A phenylalanine near the start of the target's chain sits on a strand, beside a helix lined with alanine, valine and leucine. The target is a GYD domain-containing protein from the Terrabacteria group, and the binder facing it is a 68-residue minibinder. All structures and binding effects here are computed, not measured.

Target sequence: MPIFMTQFAYTVEGWKSLTRNPEDRSVPLRALIDKLGGKLLNIYYSFGDYDGVVIMEAPDAQTVVTALLAIVNAGHVSSLKTSQLFTTQEGMEAMAKANKIVYPAPKG

Starting binder: NSSSSEEDEEYIQELLEMMQAGMSELQELQEEAEEEGNELLAYRYQAAKLRVVDYILNEIIRFKEERQ

Here is the predicted structure of the unmutated complex.
């Protein structure tokens, strides 16, 4: 099943709520993703341009969009960025196929 | 303002429709590239779908923050 990574940032209000009453956000997130036919692999907080990263399996991009829209509608996230991840083996296979492509020079 | 709220929901709906249309067009291009055996081009179209998703979702977030 394809793997996706979403980096997220909380709103100021989201941070205020969580610092007043900390909660394990992986619990509701896992429930959401499971309901949609995906699987939460990991979630981490981060220091940087984003406040955390979610790594999930989902059958397609539309499933990921549905999960992300539910999160946007909840109103505690200020930004999102999603990438699809590939294993190093999958990357090697793609690189090998690219190396077989021939581009013919103009003959004149 | 219920009138303003209806206009805001219409704008968000238009953004979602744009996202779906862009994703569908890119999906067709991806399938054509796959049929031709051009796997790298197919990967580029798949990445472009996620860029469309990012653009639209962040615009929805920005729009909602401005309306608070």

That phenylalanine is the target's F4. The binder's second helix runs past it and makes most of the contacts, with some help from the first. Each mutant is built on the current lead and compared with it, beginning with the starting binder.

Q: Up, down or flat: how does R44A, in the binder's second helix, affect binding?

A: Down, in the prediction. Neither arginine nor alanine holds a steady contact with the target here, so the contacts don't explain the drop. R44 stays.

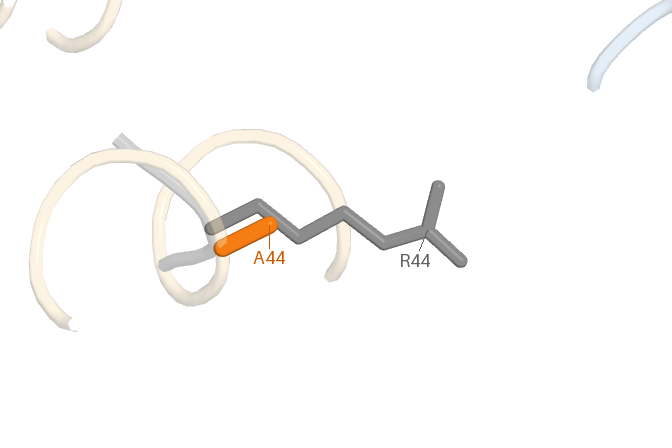
R44A, with no target residue near enough to draw; close-ups show the old side chain in gray, the new in orange and target residues in blue. Here and below, any dashes link polar atoms that lie close in one sampled model; a bond that most other predictions lack is treated as absent in the text.

Q: What impact does L40K, near the start of that helix, have on binding strength?

A: Predicted binding strength decreases. L40 rests against the target's A98, while the lysine mutant cannot be placed with confidence. A charged side chain is probably a poor partner for that nonpolar spot.

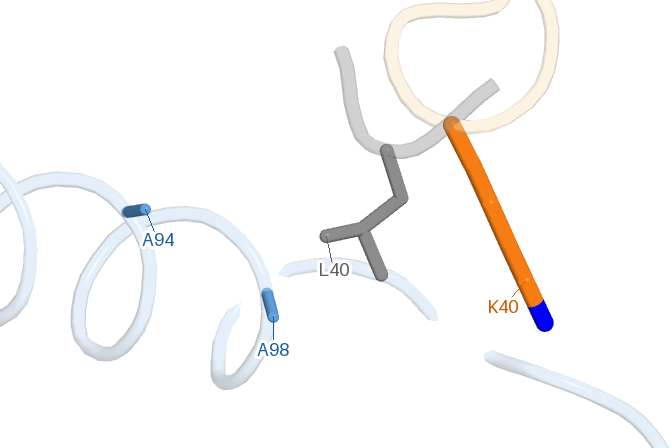
L40K beside the target's A94 and A98.

Q: What's the verdict on D54M, midway along the second helix?

A: Very unfavourable, with much weaker predicted binding. D54 lies against the target's K81 and hydrogen-bonds to the backbone of T82. Methionine cannot take over that polar role, which may be why no reliable binding pose emerges.

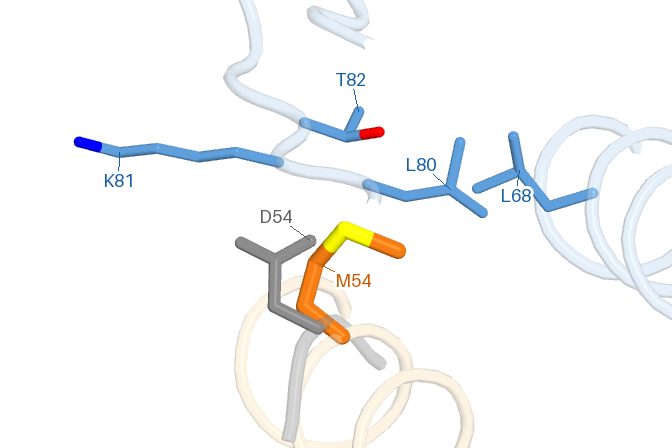
D54M with the target's L68, L80, K81 and T82.

Q: Does I60F, further along the helix, send binding up, down or nowhere?

A: Sharply down, as modelled. I60 only grazes the target's V72, and with phenylalanine the pose becomes uncertain. The rigid ring may not fit, though the contacts leave the cause open.

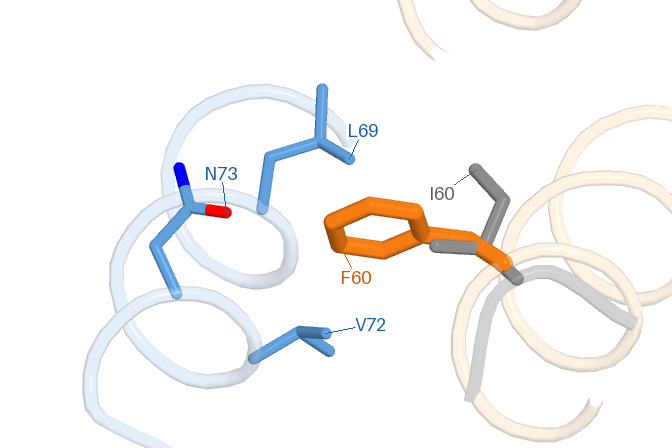
I60F near the target's L69, V72 and N73.

Q: How does L50F, in the middle of the second helix, change binding strength?

A: Computed binding strength increases. Leucine touches the target's F4, S83 and Q84. Phenylalanine keeps F4 and trades the other two for A61, V64 and T82, so the ring appears to reach a more hydrophobic pocket between strands and helix. The binder's I61 loses contact with the target's S79, but this mutant becomes the current lead.

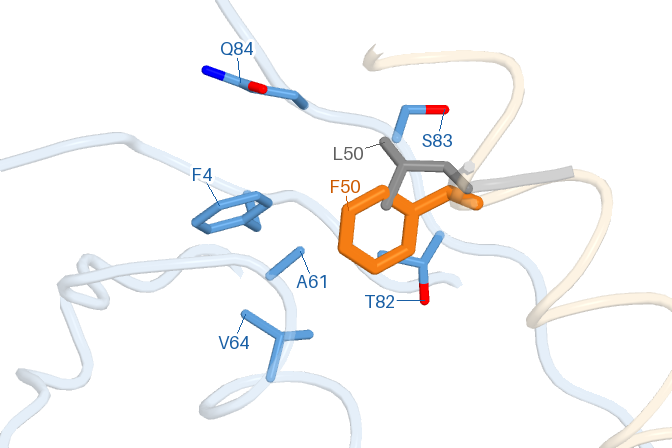
L50F among the target's F4, A61, V64, T82, S83 and Q84.

Q: And the verdict on Q46N, one turn earlier?

A: Favourable: predicted binding improves. The shorter amide keeps its hydrogen bond to the target's Q84, though it no longer packs against it. Elsewhere, the binder's R51 gains a hydrogen bond to the target's T82 backbone, and the binder's M23 leaves the target's A61. A shorter side chain may let the helix settle closer to the strand. N46 joins F50 in the current lead.

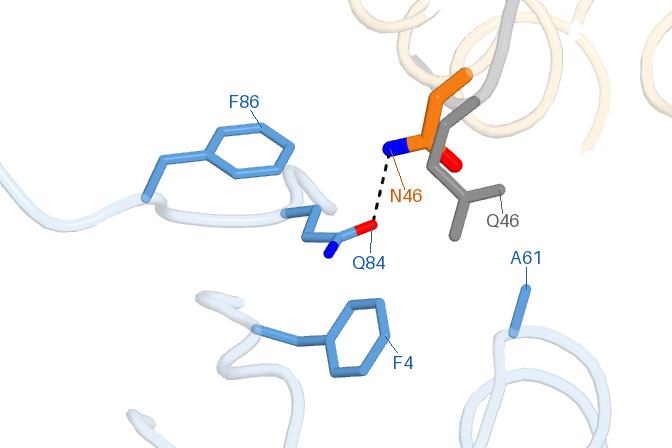
Q46N with the target's F4, A61, Q84 and F86.

Q: Up, down or flat for I61Y, toward the end of the second helix?

A: Far down, by the prediction. Isoleucine nestles among the target's V72, S78 and L80. Tyrosine keeps S78 but swaps V72 and L80 for the loop residues T11 and V77. The binder's L57 picks up L80, apparently without making up the loss. This spot seems to suit a compact branched side chain better than a long ring.

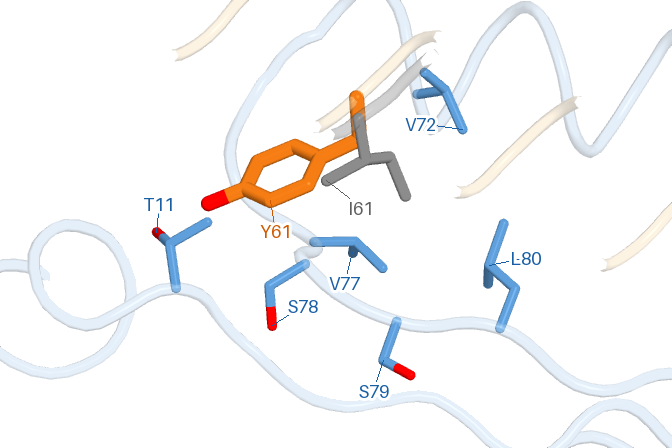
I61Y with the target's T11, V72, V77, S78, S79 and L80.

Q: What does F50W do to binding strength?

A: It increases in the model. In the current lead, F50 contacts the target's F4, A61 and T82. Tryptophan keeps all three and adds V64 and V65, suggesting that its double ring fills the pocket more completely. The binder's N46 now packs against the target's Q84, while the binder's M19 gives up V65. W50 is carried forward alongside N46.

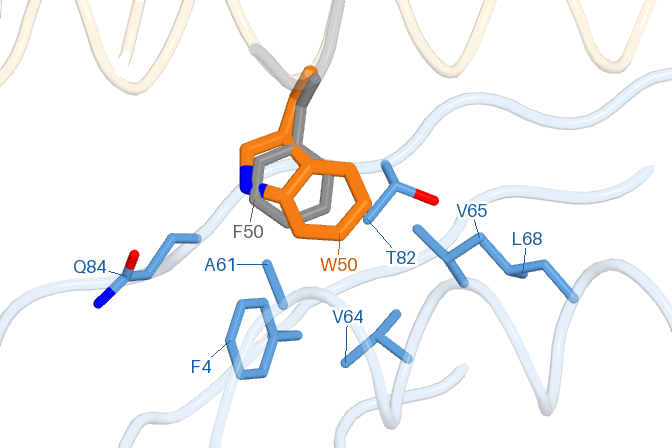
F50W among the target's F4, A61, V64, V65, L68, T82 and Q84.

Q: What's the verdict on Y43M, early in the second helix?

A: Neutral, with predicted binding about unchanged. Both side chains lie against the target's F86 and A94, so nonpolar bulk seems to be enough here, with or without a ring. The current lead keeps Y43.

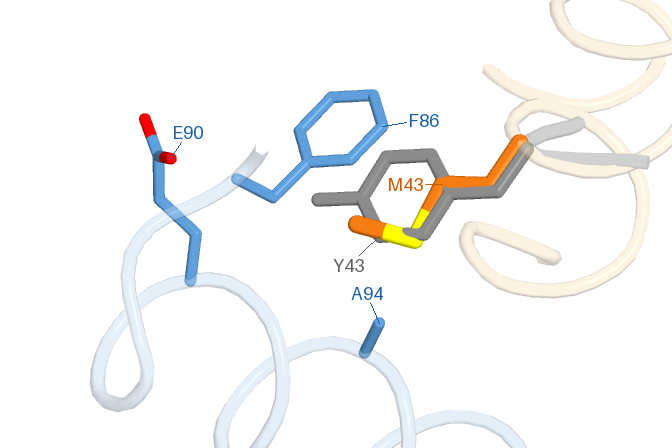
Y43M beside the target's F86, E90 and A94.

Q: Is binding up, down or flat with E25Y, in the binder's first helix?

A: Flat, as computed. Neither residue makes a lasting contact with the target, so the new ring has no evident partner. E25 remains.

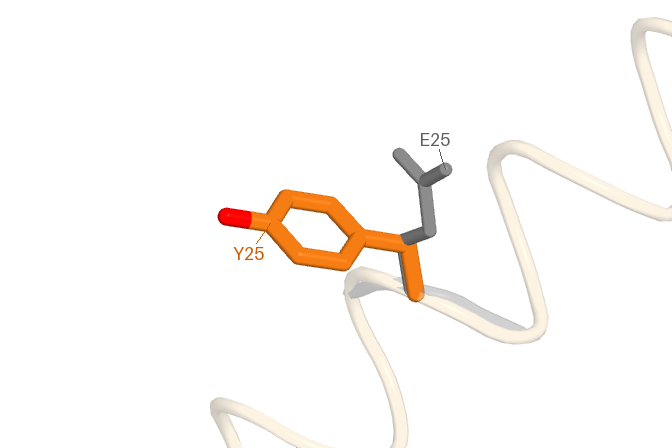
E25Y, with no target residue close enough to show.

Q: What is the impact of W50L, which restores the starting residue while keeping N46?

A: Predicted binding strength falls steeply. Leucine retains the target's F4 and T82 but exchanges A61, V64 and V65 for S83 and Q84. The binder's N38, L40 and N46 also lose packing against the target's I101, A94 and Q84, respectively. Binder M19 regains target V65, and binder K64 hydrogen-bonds to target N73, but these seem poor compensation for an underfilled pocket. W50 stays.

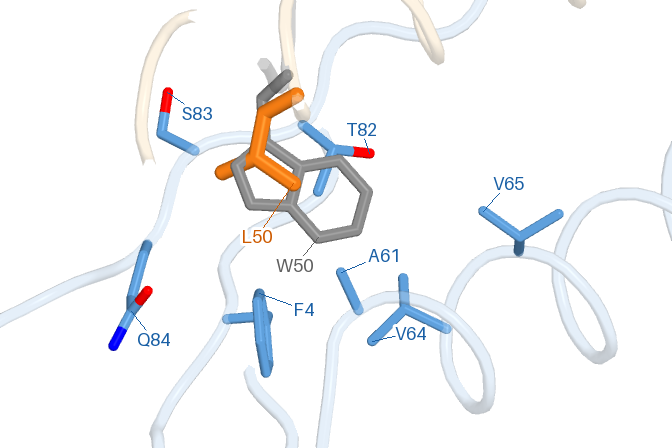
W50L among the target's F4, A61, V64, V65, T82, S83 and Q84.

Q: What's the verdict on L40W?

A: Unfavourable, with weaker binding expected. In the current lead, L40 tucks against the target's A94, M95 and A98, whereas tryptophan finds no steady contact. With lysine also faring worse, this position appears to need both nonpolar character and moderate size.

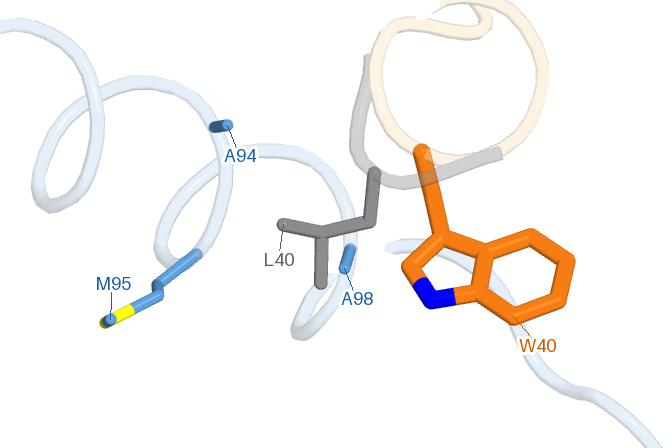
L40W by the target's A94, M95 and A98.

Q: Up, down or flat: what does E65R, near the binder's C terminus, do?

A: Flat, in the prediction. Glutamate brushes the target's T11 and S78, and arginine leans more firmly on T11. Charge seems to matter little at this edge, and the mutation is not kept.

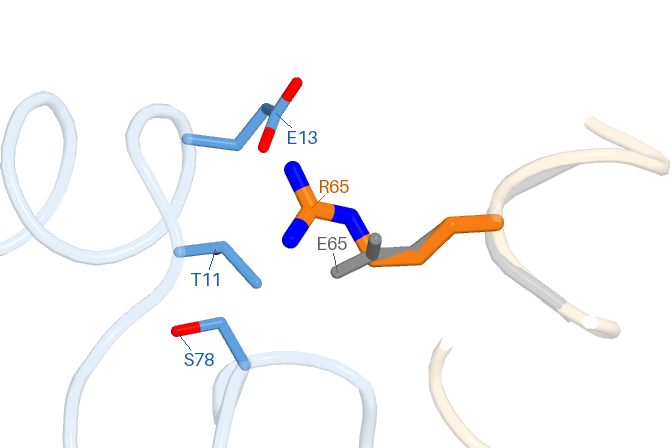
E65R near the target's T11, E13 and S78.

Q: How does E28A, in the first helix, affect binding strength?

A: Modelled binding strength is essentially unaffected. Neither side chain engages the target steadily. The binder's M19 regains its contact with the target's V65, to no clear benefit, so E28 stays.

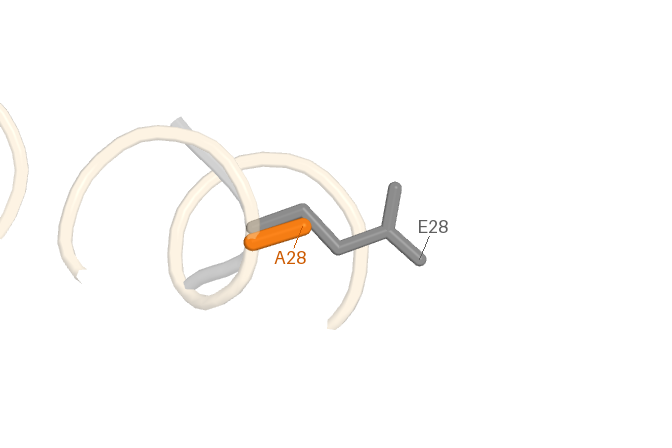
E28A, with no target residue within drawing range.

Q: What's the verdict on K64R, late in the second helix?

A: Neutral: predicted binding hardly moves. In the current lead, K64 only skims the target's V72 and N73. Arginine forms a hydrogen bond to N73, but an exposed bond competes with water and probably adds little. Lysine is retained.

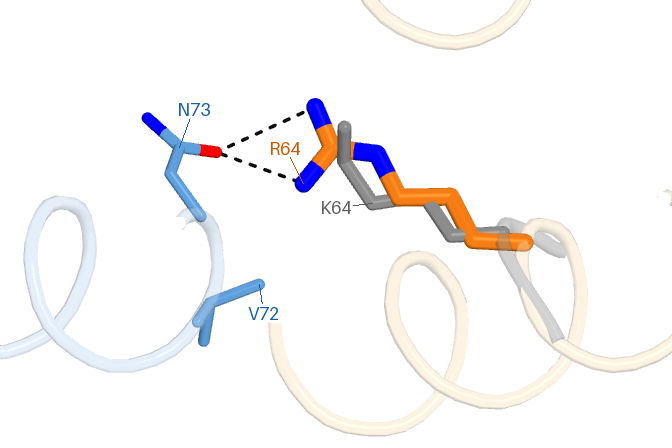
K64R with the target's V72 and N73.

Q: Up, down or flat for G37N, in the loop between the binder's helices?

A: Flat, according to the model. Glycine makes only glancing contact with the target's K97 and I101, while asparagine rests on K97. That peripheral contact seems too minor to matter, and G37 stays.

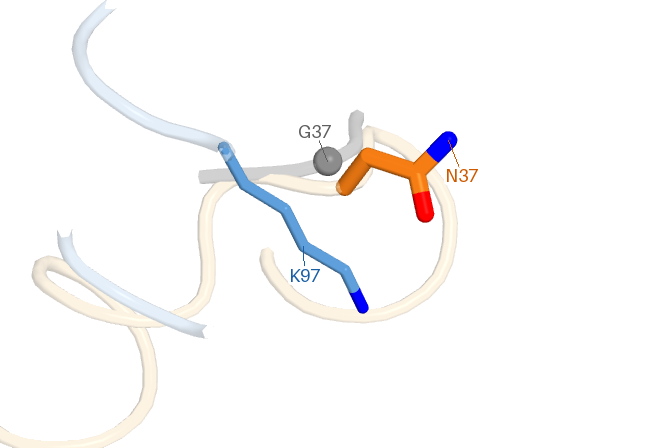
G37N next to the target's K97.

Q: What impact does Y43E have on binding strength?

A: Predicted binding strength decreases greatly. Glutamate still touches the target's F86 but loses A94. The binder's E39 and L40 lose A94 too, and its N38 loses the target's I101, although its M19 regains V65. Since methionine is tolerated here, the likely problem is putting a short, charged side chain on a nonpolar patch, perhaps worsened by the target's nearby E90.

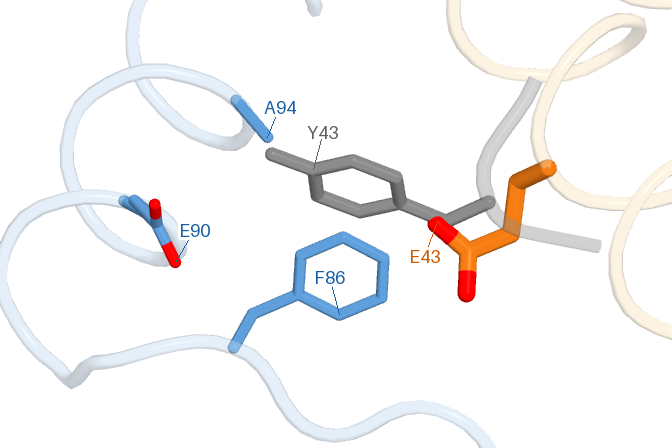
Y43E beside the target's F86, E90 and A94.

The best design overall carries Q46N and L50W, the latter reached by way of phenylalanine. It is predicted to bind far better than the starting binder, and its modelled interface is confident.

Final binder: NSSSSEEDEEYIQELLEMMQAGMSELQELQEEAEEEGNELLAYRYNAAKWRVVDYILNEIIRFKEERQ

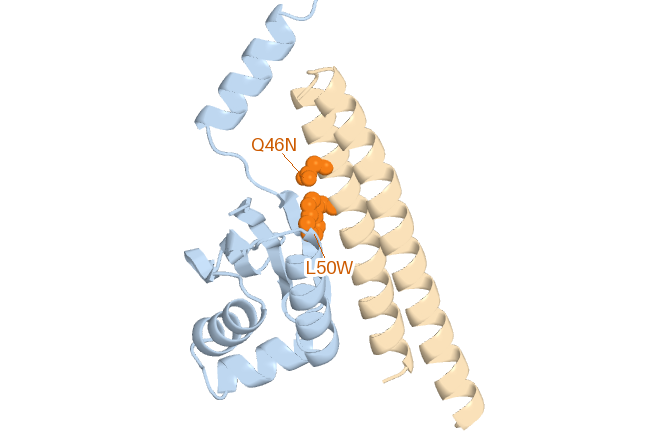
The final complex, with the target in pale blue, the binder in pale orange and side chains that differ from the start as orange spheres.

So what does this target want? Above all, the predictions favor a large aromatic at binder position 50, filling the pocket formed by the target's F4, A61, V64, V65 and T82. Tryptophan does best, followed by phenylalanine and then leucine. On either side, they favor moderate-sized aliphatic residues: leucine at binder position 40, against the target's A94, M95 and A98, and isoleucine at 61, against its V72 and L80. Position 43 takes tyrosine or methionine to cover the target's F86 and A94.

Along the target's strand, the predictions favor short polar side chains, with asparagine at binder position 46 bonding to Q84 and aspartate at 54 bonding to the T82 backbone. The binder's L16, Q20, M23, E39, V53, L57 and N58 also contribute contacts, but are untested.

The changes to avoid, as predicted, are lysine or tryptophan at 40, glutamate at 43, methionine at 54, and aromatic rings at 60 or 61. R44 is worth keeping despite its lack of steady contacts, while the mutations at 25, 28, 37, 64 and 65 offer no clear computed gain.